Client: The target is the LysR-family transcriptional regulator YhaJ, from Pseudomonadota.

Target sequence: MAKERALTLEALRVMDAIDRRGSFAAAADELGRVPSALSYTMQKLEEELDVVLFDRSGHRTKFTNVGRMLLERGRVLLEAADKLTTDAEALSRGWETHLTIVTEALVPTPDLFPLIEKLATKSNTPAVDYH

Starting nanobody, numbered sequentially along the chain: QVQLVEYGGGSVQAGGYLRLSCVASGSTISNYAMGWYRQAPGKERELVASIDIYGITAYADSVKGRFTISRDNAKNTVYLQMNSLKPEDTAVYYCAAKRMLDPEYRYWGQGTQVTVSS

Modelled complex:
Amino acid sequence: MAKERALTLEALRVMDAIDRRGSFAAAADELGRVPSALSYTMQKLEEELDVVLFDRSGHRTKFTNVGRMLLERGRVLLEAADKLTTDAEALSRGWETHLTIVTEALVPTPDLFPLIEKLATKSNTPAVDYH
Amino acid sequence: QVQLVEYGGGSVQAGGYLRLSCVASGSTISNYAMGWYRQAPGKERELVASIDIYGITAYADSVKGRFTISRDNAKNTVYLQMNSLKPEDTAVYYCAAKRMLDPEYRYWGQGTQVTVSS
């Protein structure tokens, strides 16, 4: 039986929200989730990685050094995932936008043809992608 | 293995307050989800309040706004502050502990009696 991996974008977003909001409850409110779901996600992550991400020895829970490392590197992954989503949406719609920009930028001057070629390479349309 | 002992039970008038303590030994409670259960005569044991390893609390509807669970991991102790007590809160109260991902509480105290007279 396949086990789900606990290190997910969801888990990283939970860690990020906890750091930014300062508590599990406030992070849960931001993410539109019940607080117990965040607790479950974090415990699954700690157990699967066999690490301690939160220091629970005192009155309140804080990130450990390992927890801070995972959070910081996890933010890079979250940024990459967000960019991937943005790029996918742009490709889905940007074909027509890039084509429109290319046709509107064809003011009749020779100086614009190299620029048009550069803009076309950022399009998701192969018909205008040339270098 | 963790052992649990409850303190602070007693008799009070309706509208009164009590604070229960659950002192743990044998292991630190920092890695345990903790709960308070109660059992009235002739009724099944019910979860009253819980607090997980990250401090997230949950309450039975019948006690929301009146009871507060808290934990002090440095003192290895869990508390139940009971305000605005009602006669229907009369029960034996039990402290319980489990590993967070365990579906069942595995460690139990002996219980402390709470009696609320009208």

Consultant: Every structure and effect on binding here comes from computation, not from an experiment.

Client: Is the nanobody's p.Leu101Pro variant, in CDR3, predicted to be a stronger binder?

Consultant: No, it's predicted to be far weaker. Leu101 rests against the target's Tyr40, Gln43 and Lys44, whereas the proline variant has no reliable pose. Proline has less reach and constrains the backbone, and either could spoil the fit.

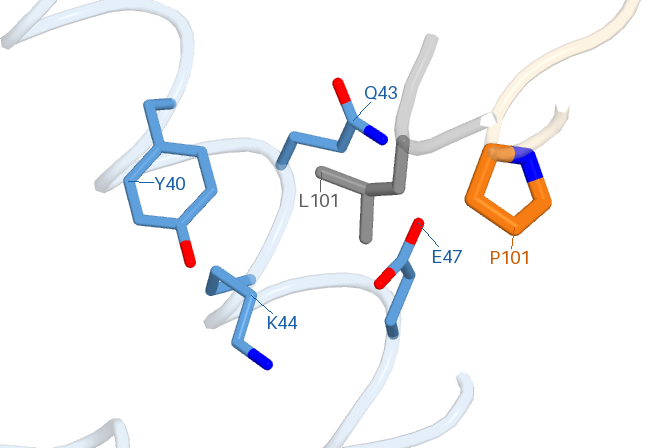
The change p.Leu101Pro beside Tyr40, Gln43, Lys44 and Glu47, with the old side chain gray, the new one orange and target residues blue. Here and below, any dashes link polar atoms that lie close in one sampled model; the text follows the consensus of the predictions, so the two can differ.

Client: How would you categorise the predicted effect of p.Tyr54Trp, in CDR2?

Consultant: Strongly affinity-reducing, by prediction. Tyr54 sits among the target's Phe24, Ser39, Met42, Gln43, Phe54 and Arg56, and hydrogen-bonds to Glu46 and the Gln43 backbone. With tryptophan, the binder can't be placed with confidence. The larger ring may not fit, and it lacks tyrosine's hydroxyl.

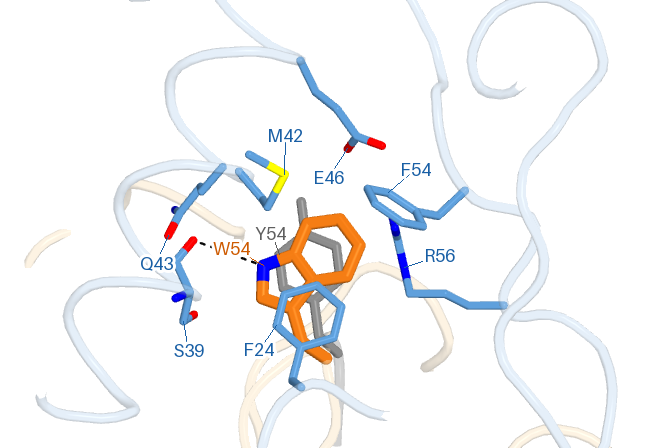
The change p.Tyr54Trp amid the target's Phe24, Met42, Gln43, Glu46 and Phe54.

Client: Is p.Leu101Ile likely to gain or lose affinity?

Consultant: It's predicted to lose a great deal. No dependable arrangement replaces leucine's contacts with the target's Tyr40, Gln43 and Lys44. Isoleucine is just as large and hydrophobic but branches nearer the backbone, which suggests that shape matters here.

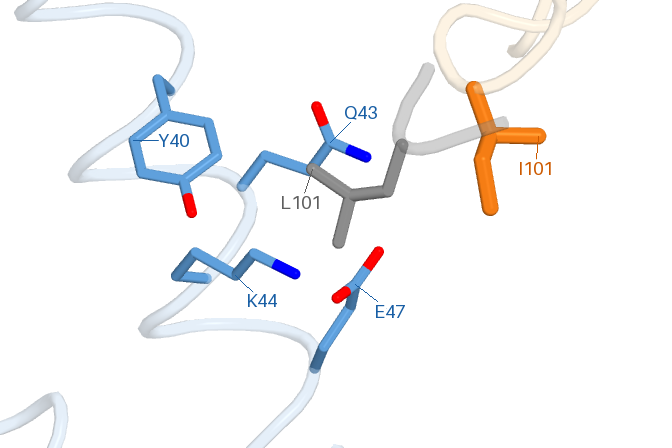
The change p.Leu101Ile beside the target's Tyr40, Gln43, Lys44 and Glu47.

Client: Is p.Tyr54Gln expected to bind worse than the working design?

Consultant: Yes, far worse in the prediction, and its pose is uncertain. Glutamine can form hydrogen bonds but has no ring to lay against the target's Phe24, Met42 and Phe54. Taken with tryptophan, this suggests the site needs tyrosine's particular combination of ring and hydroxyl.

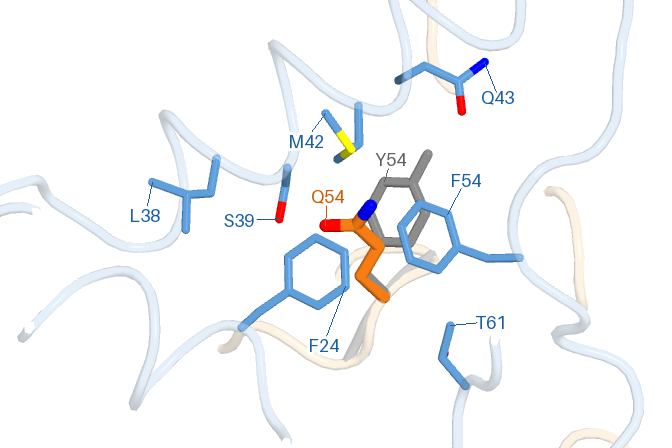
The change p.Tyr54Gln, laid onto the earlier design's pose, with the target's Phe24, Met42, Gln43 and Phe54.

Client: Does p.Ile56Glu, in CDR2, make a stronger binder in the model?

Consultant: No, a much weaker one is predicted. Ile56 lies against the target's Phe24 and Pro35, while the glutamate variant yields no trustworthy complex. That nonpolar patch probably offers little to compensate a charged group for shedding its water.

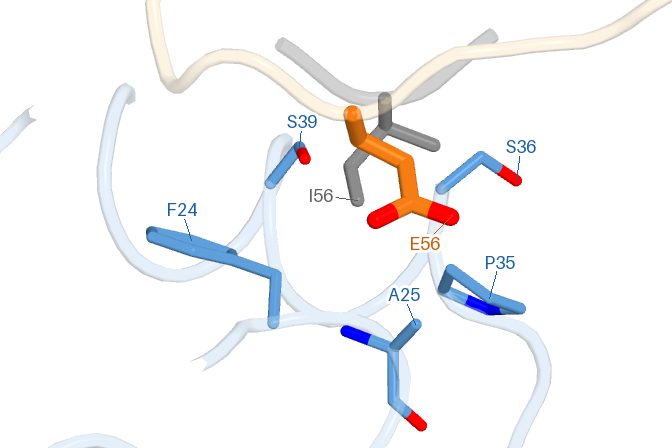
The change p.Ile56Glu near the target's Phe24, Pro35 and Ser36.

Client: Which category do the predictions give p.Met100Leu, in CDR3?

Consultant: Affinity-reducing, as computed. Met100 touches the target's Ser39 and Gln43, and leucine keeps only Gln43. The binder's Tyr54 also stops packing against the target's Arg56. Methionine's slender, flexible chain may settle here more easily than a branched one.

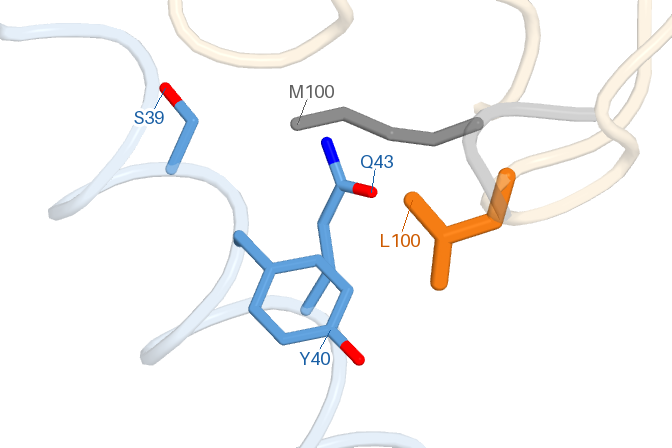
The change p.Met100Leu near the target's Ser39, Tyr40 and Gln43.

Client: Would you expect p.Ile53Leu, in CDR2, to gain or lose affinity?

Consultant: Likely neither; predicted affinity holds. Leucine leans on the target's Arg56 as isoleucine does, so branching seems unimportant here. The binder's Tyr54 gains a hydrogen bond to the target's Gln43 side chain, without evident benefit. The working design keeps Ile53.

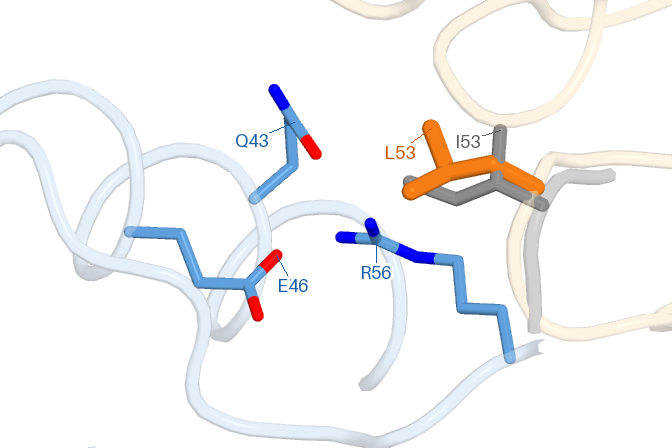
The change p.Ile53Leu with the target's Gln43, Glu46 and Arg56.

Client: Is the p.Leu101Tyr candidate modelled as worse at binding than the working design?

Consultant: Yes, it's modelled as far worse. Leucine's fit against the target's Tyr40, Gln43 and Lys44 gives way to an unreliable pose. An aromatic ring might seem a natural partner for Tyr40, but it is probably too bulky or rigid for this spot.

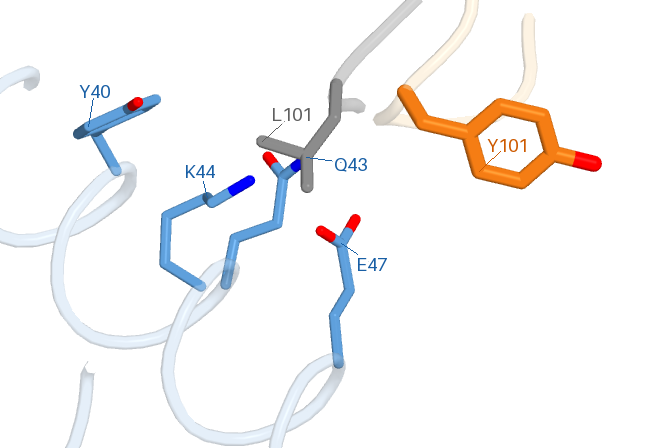
The change p.Leu101Tyr beside the target's Tyr40, Gln43, Lys44 and Glu47.

Client: Should p.Ile56Val be a stronger binder?

Consultant: Yes, it's predicted to be stronger, and it becomes the working design. Valine keeps isoleucine's contacts with the target's Phe24 and Pro35, and the binder's Tyr54 gains a hydrogen bond to the target's Gln43 side chain. That bond also appears with p.Ile53Leu, so it is hardly a full explanation. Perhaps a smaller nonpolar group lets the loop sit more comfortably.

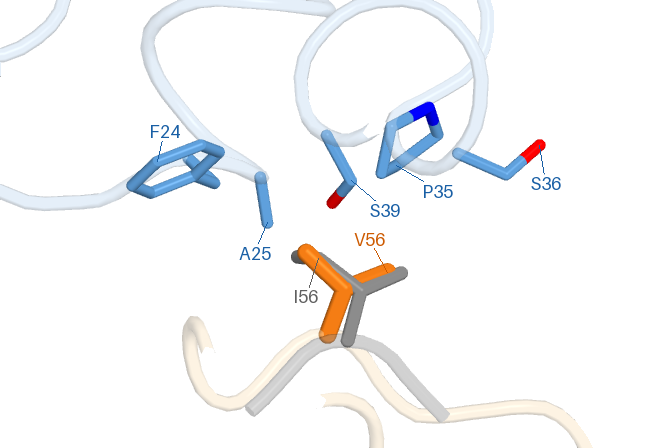
The change p.Ile56Val near the target's Phe24, Pro35 and Ser36.

Client: With Val56 in place, how would you classify the prediction for p.Met100Phe?

Consultant: It's computed to be affinity-reducing. Like leucine, phenylalanine touches the target's Gln43 but gives up Ser39, and Tyr54 in the binder loses its new bond to the Gln43 side chain. A stiff ring may disturb the surroundings of Gln43, which both binder residues contact.

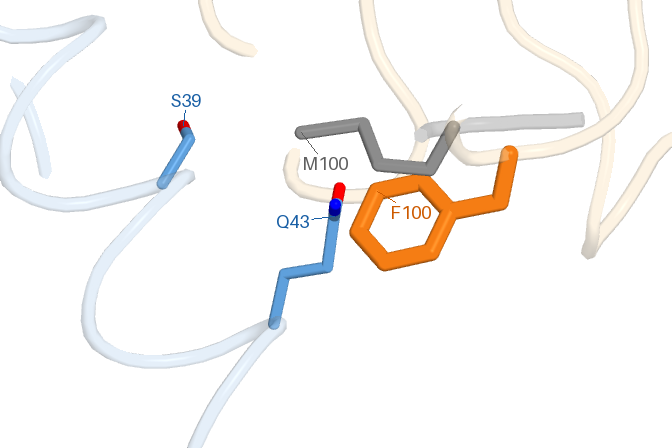
The change p.Met100Phe beside the target's Ser39 and Gln43.

Client: Is p.Ile53Ser likely to gain or lose affinity?

Consultant: It's predicted to gain, so Ser53 joins Val56 in the working design. Isoleucine only packs against the target's Arg56, while serine hydrogen-bonds to it through both side chain and backbone. The binder's Tyr54 bonds to that arginine too. In exchange, Ser30 and Asn31 in CDR1 lose their bonds to it, and Met100 loses contact with the target's Ser39. The arginine appears better served by polar partners gathered in CDR2.

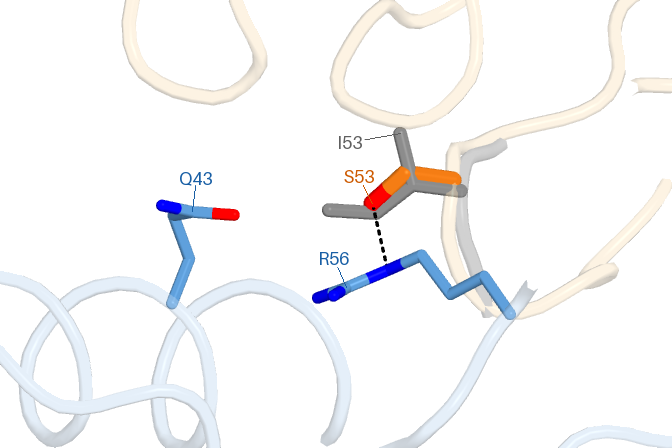
The change p.Ile53Ser with the target's Gln43 and Arg56.

Client: Is p.Gly55Arg, in CDR2, expected to bind worse than that working design?

Consultant: No, it's predicted to bind better, and the change is carried forward. Gly55 has no lasting contact with the target. Arginine reaches a target loop, hydrogen-bonding to the backbone of Gly58 and His59 and lying against His59 and Arg60. With the target's Arg56 and Arg60 nearby, the benefit probably comes from reach and backbone bonding rather than charge attraction.

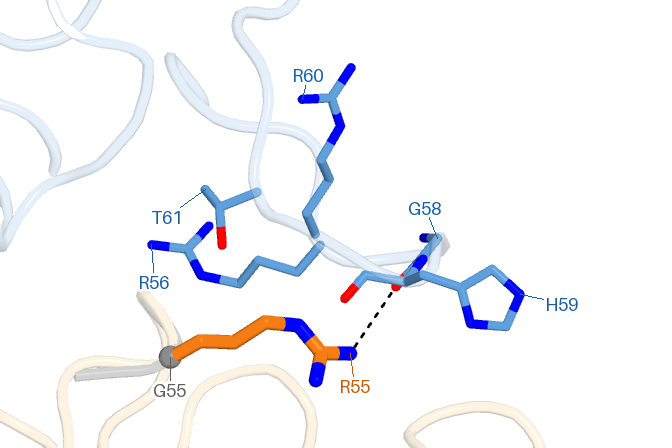
The change p.Gly55Arg with the target's Arg56, Gly58, His59, Arg60 and Thr61.

Client: Is the p.Leu101His candidate predicted to bind more strongly?

Consultant: No, far more weakly, by prediction. In the working design, Leu101 now touches the target's Glu47 as well as Tyr40, Gln43 and Lys44. Histidine trades all that packing for a hydrogen bond to Gln43. The binder's Tyr54 also loses its bonds to the target's Thr61 and Met42 backbone. A polar contact seems a poor substitute for leucine's close fit.

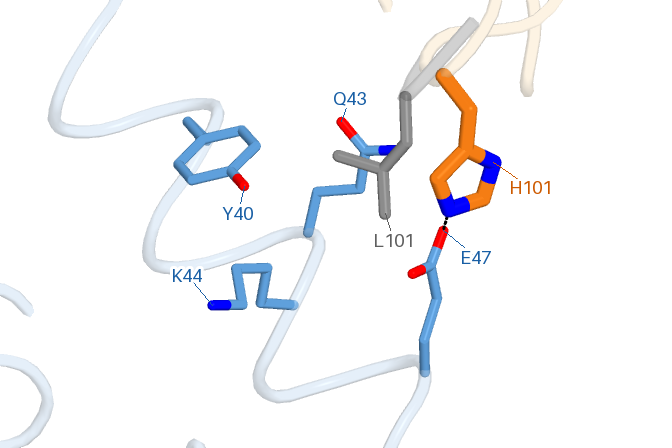
The change p.Leu101His beside the target's Tyr40, Gln43, Lys44 and Glu47.

Client: What is the predicted category for p.Ala58Glu, in CDR2?

Consultant: Affinity-neutral, as modelled. Ala58 makes no consistent contact with the target, and glutamate only grazes its Ser36. The charge probably stays in water at the edge of the interface, unlike at position 56. The working design keeps alanine.

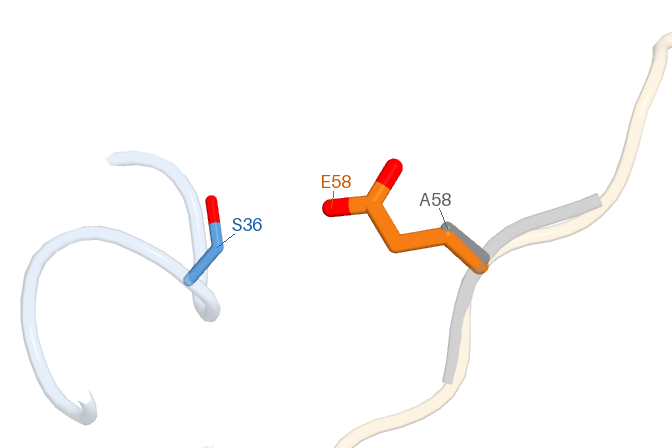
The change p.Ala58Glu near the target's Ser36.

Client: With Ser53 and Arg55 now present, would p.Met100Phe be expected to gain or lose affinity?

Consultant: It's predicted to lose heavily. Here methionine touches only the target's Gln43, while phenylalanine reaches both Ser39 and Gln43, but the binder's Leu101 loses contact with the target's Glu47. Phenylalanine fares badly with or without Ser39, so that contact can't explain the outcome. The ring may instead unsettle its neighbours.

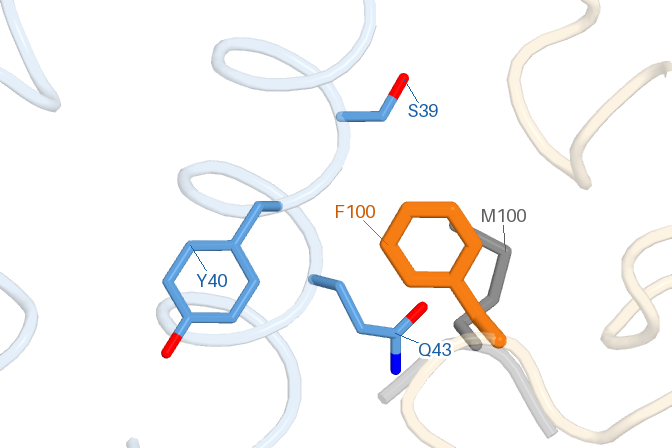
The change p.Met100Phe near the target's Ser39, Tyr40 and Gln43.

Client: Which design is best overall?

Consultant: The one carrying p.Ile53Ser, p.Gly55Arg and p.Ile56Val. It has a confidently modelled interface and is predicted to bind far better than the starting nanobody.

Final sequence: QVQLVEYGGGSVQAGGYLRLSCVASGSTISNYAMGWYRQAPGKERELVASIDSYRVTAYADSVKGRFTISRDNAKNTVYLQMNSLKPEDTAVYYCAAKRMLDPEYRYWGQGTQVTVSS

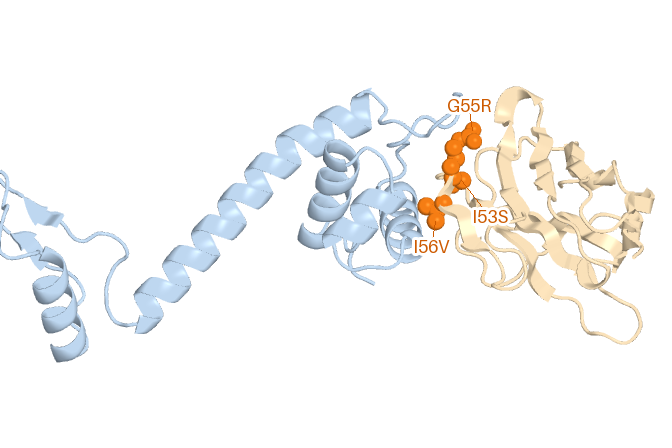
The whole final complex, with the target pale blue, the binder pale orange and side chains that differ from the start as orange spheres.

Client: What does this target want from a binder?

Consultant: The predictions favor an interface centred on CDR2, with tyrosine at position 54. Its ring sits among the target's Phe24, Met42 and Phe54, and the residue hydrogen-bonds to partners including Gln43, Glu46 and Arg56. Around it, they favor a small polar serine at 53 for the target's Arg56, a long arginine at 55 for the Gly58 and His59 backbone, and a compact nonpolar valine at 56 for Phe24 and Pro35. The binder's Asp52 and framework Asn73 bond to the target's Ser39 and Arg56 backbone, respectively, though neither is varied here.

In CDR3, the predictions favor flexible methionine at 100, against the target's Gln43, and leucine at 101, against Tyr40, Gln43, Lys44 and Glu47. Position 58 tolerates glutamate but gains nothing from it. They argue against tryptophan or glutamine at 54, a negative charge at 56, leucine or phenylalanine at 100, and proline, isoleucine, tyrosine or histidine at 101.